The binder, an antibody Fv, covers a partly helical surface of a zinc finger DksA/TraR C4-type domain-containing protein from Nocardioides. All structures here are predictions, and effects on binding are computed from them rather than measured.

Target sequence: MRVSHQLDQQSPDHSTDHFADLLAEAEQTRRNQLAGLPPDTSLVSAAHRASVTRILNSILAAQARLNAGTYGLCDDCKHEIDNRSLRARPWTTLCDPCIRR

Starting design: VH: EVQLVESGGGLVQPGGSLRLSCVASGLTLHVLPVSWVRQAPGKGLEWVSAIIPSLGSTYYSDSVKGRFTISRDSSMNTLYLQMDSLRVEDTAVYFCARESEYRRPGARRGHKFIKYWGQGTLVTVSS VL: QSVVTQPPSVSAAPGQKVTISCSGGSFGDDDVTVSWYQQLPGTAPKLLIYDNNKRASGIPDRFSGSKSGTSATLDITGLQTGDEADYYCGTYDSSSSSWVFGGGTKLTVL

Backbone model:
Amino acid sequence: MRVSHQLDQQSPDHSTDHFADLLAEAEQTRRNQLAGLPPDTSLVSAAHRASVTRILNSILAAQARLNAGTYGLCDDCKHEIDNRSLRARPWTTLCDPCIRR
Amino acid sequence: EVQLVESGGGLVQPGGSLRLSCVASGLTLHVLPVSWVRQAPGKGLEWVSAIIPSLGSTYYSDSVKGRFTISRDSSMNTLYLQMDSLRVEDTAVYFCARESEYRRPGARRGHKFIKYWGQGTLVTVSS
Amino acid sequence: QSVVTQPPSVSAAPGQKVTISCSGGSFGDDDVTVSWYQQLPGTAPKLLIYDNNKRASGIPDRFSGSKSGTSATLDITGLQTGDEADYYCGTYDSSSSSWVFGGGTKLTVL
Repeated sequence: MRVSHQLDQQSPDHSTDHFADLLAEAEQTRRNQLAGLPPDTSLVSAAHRASVTRILNSILAAQARLNAGTYGLCDDCKHEIDNRSLRARPWTTLCDPCIRR
Repeated sequence: EVQLVESGGGLVQPGGSLRLSCVASGLTLHVLPVSWVRQAPGKGLEWVSAIIPSLGSTYYSDSVKGRFTISRDSSMNTLYLQMDSLRVEDTAVYFCARESEYRRPGARRGHKFIKYWGQGTLVTVSS
Repeated sequence: QSVVTQPPSVSAAPGQKVTISCSGGSFGDDDVTVSWYQQLPGTAPKLLIYDNNKRASGIPDRFSGSKSGTSATLDITGLQTGDEADYYCGTYDSSSSSWVFGGGTKLTVL
């Protein structure tokens, strides 16, 4: 089923709203995951908690890039990260060419 | 279907307090900055306060600093403006204003604008 | 401490063109952009133009903006009586993390 992409094509400022919504949803998902983890200290549980926390920190950093006006720039080459990559993982910091290097 | 709705305005005596609310539907108030902007009767727009939610940073105009406090609700769709020690010159319609930004292709930094405005809530400070 | 100024009023007949000016010392910096807002009588402001010259969604092309030097302009062509409103320019001051608006321009269509 196709999503309503035509609204995004009429105004570039709608893509910022879209990514803000995606990042807010991603943050809530990770906070729910952390809240649902047991308090036990097993190595497996600790590793899972660390992994979710690392992703959450990346999401929060992406939100900060939106507020700083630098969202969507590749950390390595400083070119635009394509919209397909950003929609798939809105906290990504590298474009496809730089990932493949 | 995007809406910002302010509430909490009313008549109050000088020195009194009010708390304004801004409730969003169809958009988040959690990520992008939100400002309060006021308009005294017959006057222009005056920026009052802002919050940058991801950083938790708050900013105030000199005219309200120390008397007003902007904050947010855990629901991510509600913001507040606590107004204390109210003065007659605080009489205005108060608007909630959600910012956005646009970065031109090839630019290193984007630039801000106010994309969504609520309809406002009237605060009257009079004895 | 930016100061942004607008003429208090402008007028033109239906079908004509009007230009509303906005000046600010910081506008000469390419990293400073201007946005324009329309406030119809008794209503909230509405975004017209962002990033100096980009129309917000749903804004007809008879509204256009530009910025050059320390001046920005909003052009409205094919004036309609429904365009009668107050118009504000605004800019974000990154040094104080605050917004600065012009004093507003009342457009009369007659």

The surface includes an acidic helical stretch around D13 and D17, a helix carrying Q63 and N67, and loop residues from G69 to E80. Binder residues are marked HC (heavy chain) or LC (light chain) and numbered sequentially along each chain; unmarked residues are the target's. The starting design is the first running best.

## Trial 1

What follows from HC S to D at position 100 and HC Y to W at position 102, both in CDR-H3?

The design ranks far lower, with no reliable pose. HC S100 lies near D13 and D17, which may repel an added acid, while the larger ring may not fit where HC Y102 meets P12.

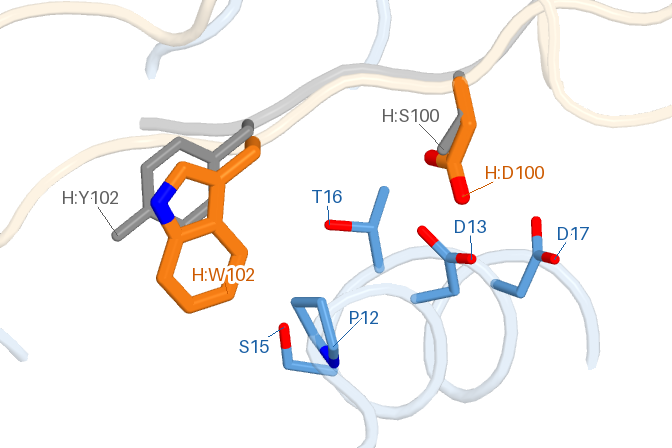
HC S100D and Y102W near P12, D13 and D17, with old side chains gray, new ones orange and target residues blue. Only one of the repeated predictions is pictured each time, with dashes for its possible hydrogen bonds; the discussion ignores those that don't recur across predictions.

## Trial 2

How do HC R to Q at position 98 and HC R to E at position 109 fare?

They are predicted to weaken binding greatly, leaving the pose uncertain. Neutral glutamine cannot reproduce the salt bridge from HC R98 to D17, a plausible cause, since HC R109 only grazes A68 and G69.

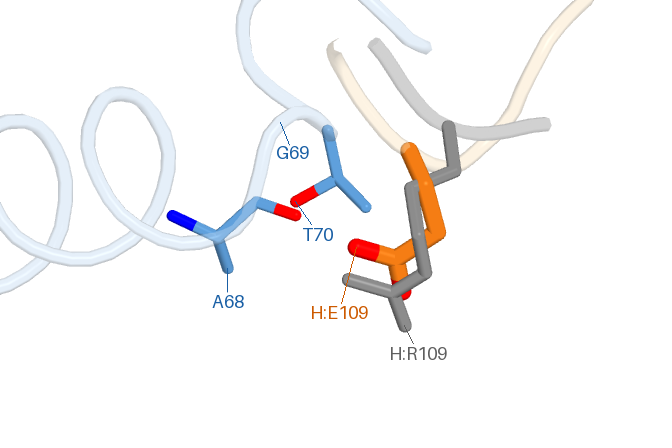
HC R109E, laid onto the earlier design's pose, beside A68, G69 and T70.

## Trial 3

What about HC K to Q at position 112 with HC Y to K at position 116?

The predicted effect is strongly negative, and no dependable pose emerges. The original residues hydrogen-bond to the N67 backbone and to D17, respectively, so both sides of the site may be disturbed.

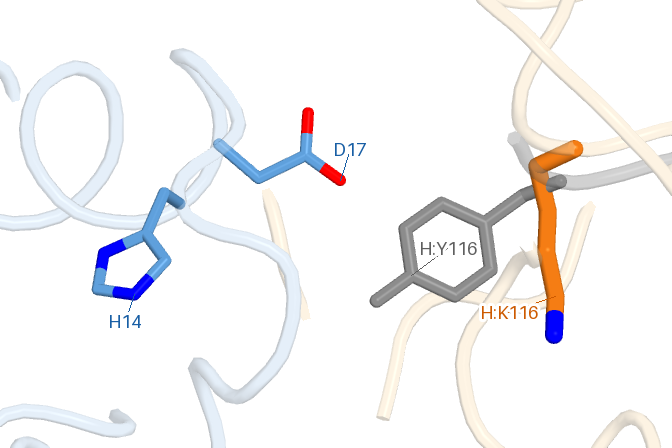
HC Y116K near H14 and D17.

## Trial 4

Where do HC L to F at position 32, in CDR-H1, and HC P to R at position 105 leave the design?

It ranks far worse. HC F32 keeps the leucine's contacts with T16 and A20 and adds L66, but HC V31 loses A24, perhaps displaced by the ring. Either residue at HC 105 merely brushes E80.

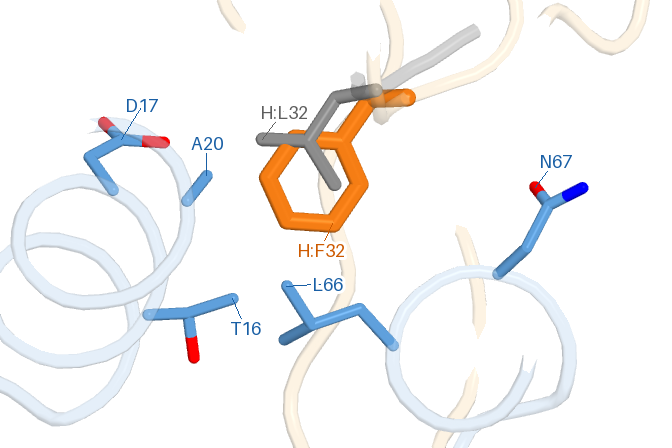
HC L32F among T16, A20 and L66.

## Trial 5

What comes of HC G to N at position 110 and LC Y to H at position 50?

The pair ranks lower. HC N110 keeps the backbone bond to G69 and adds hydrogen bonds to the G69 and Y71 backbones. However, LC H50 loses the tyrosine's contacts with S11 and D13, the pose shifts, and backbone-mediated bonds from HC V31 to N67 and HC R103 to Y71 disappear.

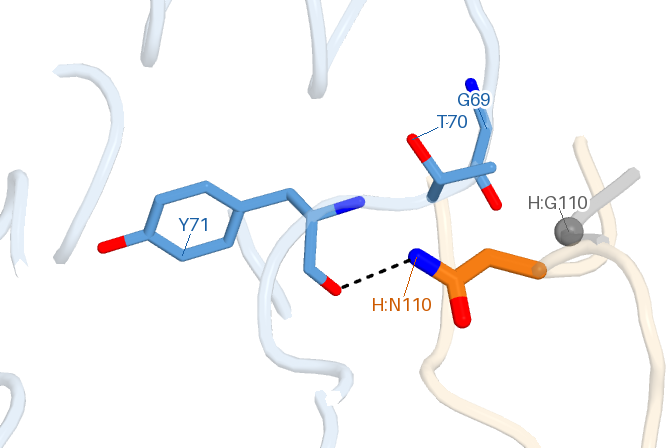
HC G110N beside G69, T70 and Y71.

## Trial 6

How do HC I to V at position 52, in CDR-H2, and HC K to R at position 115 compare?

They are predicted to weaken binding. Valine still rests against N67. Arginine keeps the salt bridges to D13 and D17 but loses the lysine's packing and its hydrogen bonds to H14 and the D13 backbone, suggesting that shape matters alongside charge.

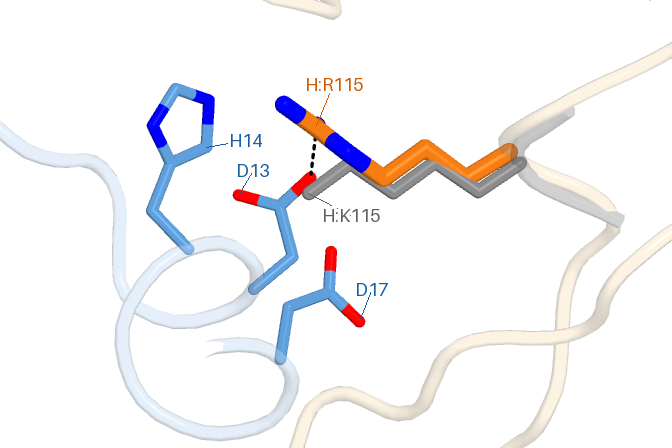
HC K115R near D13, H14 and D17.

## Trial 7

What happens with HC H to N at position 30 and HC R to L at position 108?

The design ranks higher and becomes the running best. HC N30 gives up the histidine's contacts with E27, and HC 108 still only skims the target loop. The gain may be indirect: HC T28 now bonds through its backbone to D21, HC L32 reaches L66 and HC Y116 packs against D17, although HC G106 loses its bond to E80.

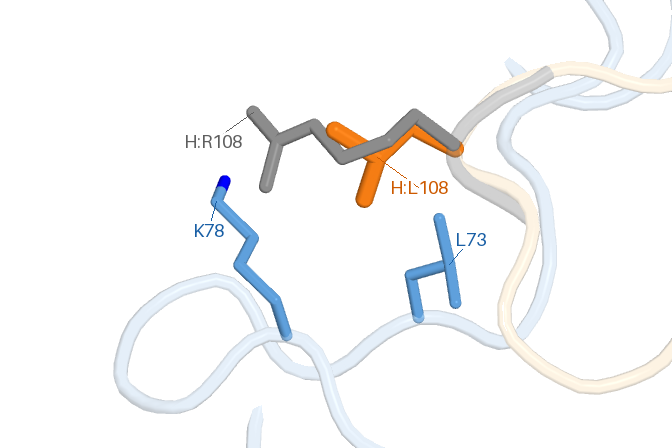
HC R108L near L73 and K78.

## Trial 8

What is the effect of HC L to W at position 32 and HC L to T at position 108?

It is predicted to be strongly negative, with no trustworthy pose. HC L32 nestles among T16, A20 and L66, where tryptophan may be too bulky; HC L108 has little contact to lose.

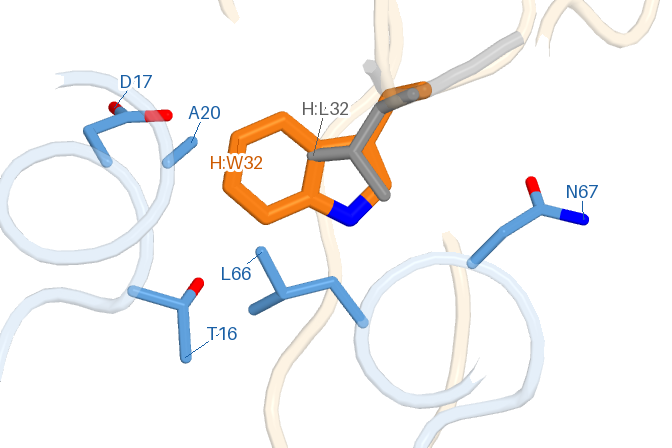
HC L32W among T16, A20 and L66.

## Trial 9

And HC L to M at position 32 with HC L to V at position 108?

This ranks worse. Methionine keeps T16 and L66 but misses A20, perhaps because it lacks leucine's branched shape. HC V108 remains peripheral, and HC K115 stops packing against D17.

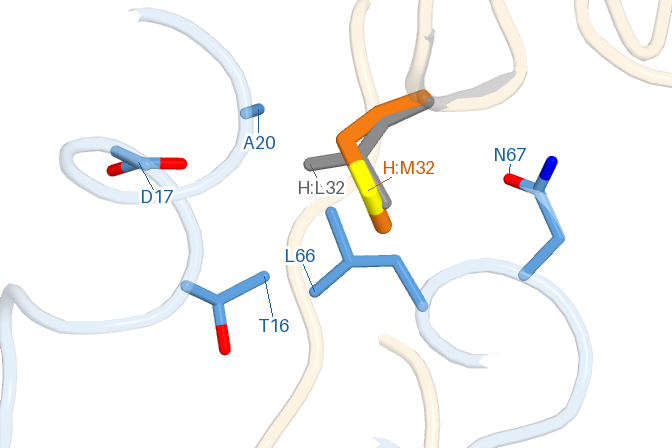
HC L32M near T16, A20 and L66.

## Trial 10

How does the design respond to HC A to Y at position 107 and LC Y to H at position 50?

It ranks far lower. The old residues lightly touch L73 and the P12–D13 pair, respectively, and neither new one holds a contact. HC L32 also loses T16, but these small losses hardly explain the drop.

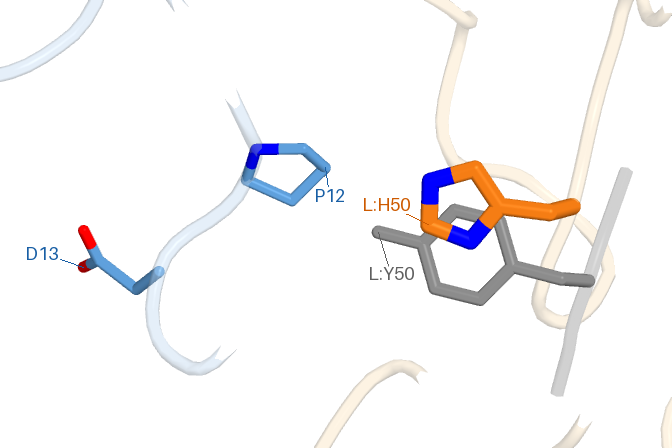
LC Y50H near P12 and D13.

## Trial 11

What results from HC Y to R at position 102 and HC Y to W at position 116?

The replacements are predicted to weaken binding sharply. HC R102 trades packing on P12 for a salt bridge to D13. HC W116 still hydrogen-bonds to D17, but neither it nor HC K115 packs there any longer. The new charge pair apparently cannot offset the lost fit.

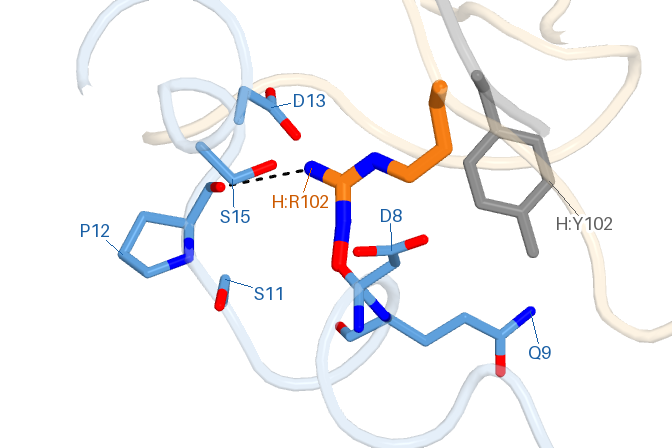
HC Y102R near P12 and D13.

## Trial 12

How do HC P to G at position 33 and HC Y to F at position 116 turn out?

They are predicted to strengthen binding, giving a new running best. HC G33 swaps proline's packing on N67 for a backbone hydrogen bond, plausibly because glycine has the amide hydrogen that proline lacks. HC F116 loses the hydrogen bond to D17 but keeps the packing, while HC L32 leaves T16. Neither replacement can be credited alone.

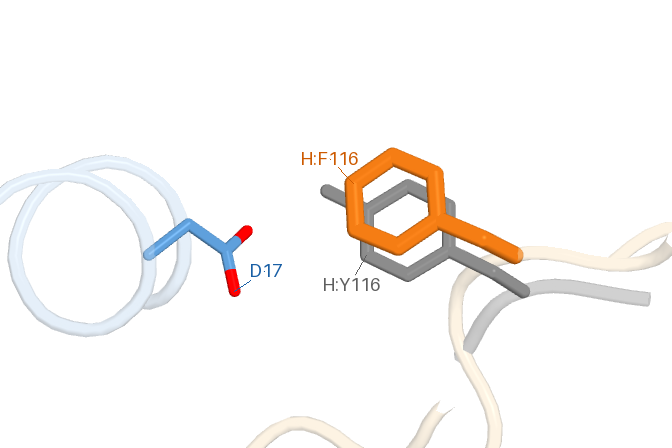
HC Y116F beside D17.

## Trial 13

What do HC Y to R at position 102 and LC S to T at position 57 bring?

The predicted effect is strongly negative. HC R102 leaves P12 for H14, while LC 57 stays marginal. New backbone bonds form, but HC G33 loses N67 and HC R103 loses Y71. Both designs with HC R102 give up P12, suggesting that tyrosine's ring suits that proline better.

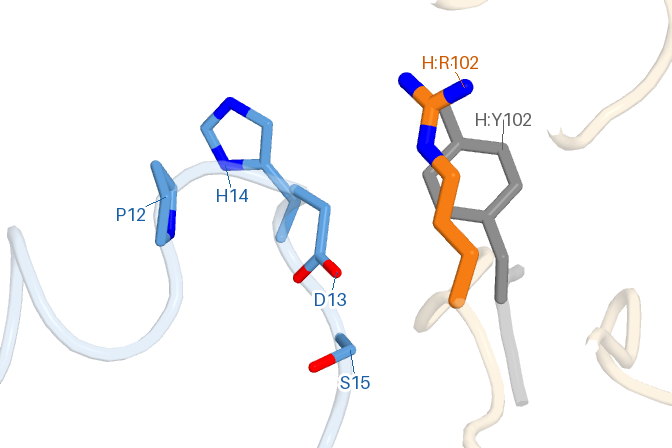
HC Y102R near P12 and H14.

## Trial 14

Where does HC R to Y at position 109 with HC F to A at position 116 rank?

It ranks far lower. HC Y109 packs against T70, where arginine only grazes the loop, and HC E101 gains contacts with T16. Alanine, however, no longer reaches D17, and that loss may outweigh the additions.

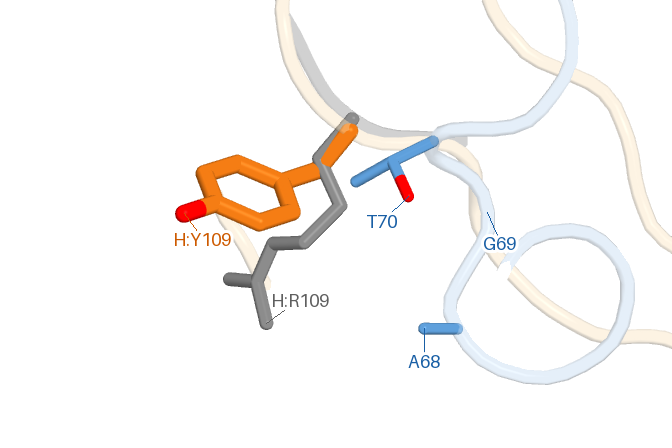
HC R109Y beside A68, G69 and T70.

## Trial 15

What happens after HC L to Y at position 32 and HC E to L at position 101?

The design ranks far worse. HC Y32 adds T16 to the leucine's contacts, but HC V31 and HC G33 both lose their backbone bonds to N67, as if the ring pushed CDR-H1 aside. HC L101 still packs on G69 but lacks the backbone bond to T16.

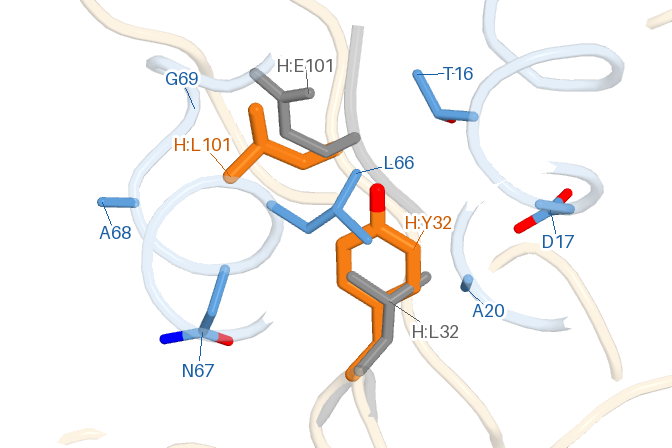
HC L32Y and E101L near T16, A20, N67 and G69.

## Trial 16

How do HC S to Y at position 100 and HC F to M at position 116 fare?

They are predicted to weaken binding greatly, and the pose is unresolved. Both original residues meet D17, serine by a hydrogen bond and phenylalanine by packing. Tyrosine may crowd this spot, and methionine offers no flat ring.

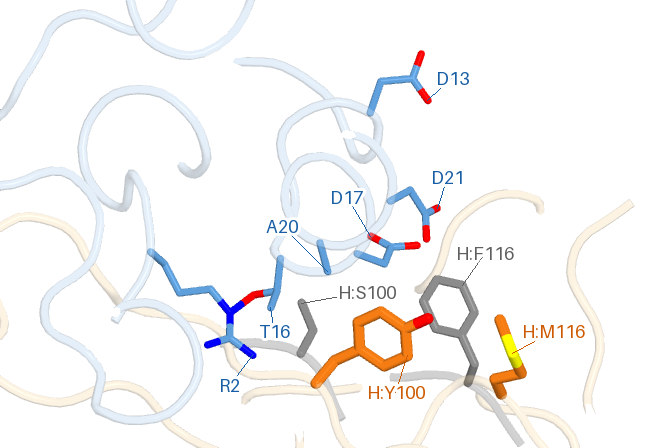
HC S100Y and F116M near D13, T16 and D17.

## Trial 17

What follows from HC V to H at position 31 and HC F to N at position 116?

The pair ranks far lower, without a credible pose. HC V31 fits against A20, A24 and Q63, a patch that may not accommodate a larger, polar histidine. Asparagine also removes the ring that covers D17.

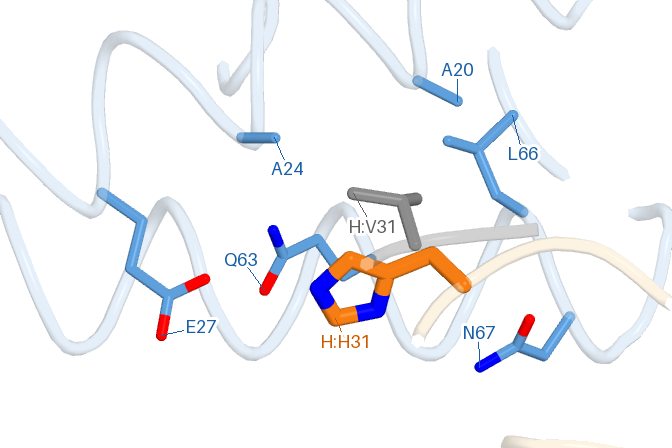
HC V31H near A20, A24 and Q63.

## What the predictions favor

The overall best is the design from trial 12, which ranks far higher than the start and has a confidently predicted interface. It carries HC N30, G33, L108 and F116.

Final design: VH: EVQLVESGGGLVQPGGSLRLSCVASGLTLNVLGVSWVRQAPGKGLEWVSAIIPSLGSTYYSDSVKGRFTISRDSSMNTLYLQMDSLRVEDTAVYFCARESEYRRPGALRGHKFIKFWGQGTLVTVSS VL: QSVVTQPPSVSAAPGQKVTISCSGGSFGDDDVTVSWYQQLPGTAPKLLIYDNNKRASGIPDRFSGSKSGTSATLDITGLQTGDEADYYCGTYDSSSSSWVFGGGTKLTVL

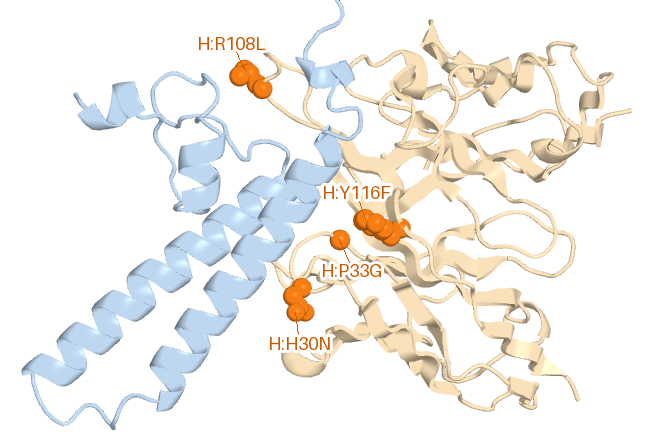
The final complex, with the target pale blue, the binder pale orange and side chains that differ from the start as orange spheres.

Since every trial pairs two replacements, preferences at single positions are inferences. Around D13 and D17, the predictions favor positive HC R98 and HC K115, a small hydrogen-bonding HC S100, and aromatic HC F113 and HC F116. P12 is covered by HC Y102 and LC Y50.

The patch around A20, A24 and L66 appears to suit branched, moderately sized HC V31 and HC L32, with HC T28 alongside. N67 is a hydrogen-bonding hub, served by the backbones of HC V31 and HC G33 and by HC S54 and HC K112. On the target loop, HC G110 pairs with the G69 backbone, and HC R103 spans Y71, L73 and E80.

The predictions argue against aromatic bulk at HC 31, 32 or 100, removing positive charge or adding an acid near D17, and giving up the rings at HC 102 and 116. Extra contacts seem to count for little when they disturb this existing fit.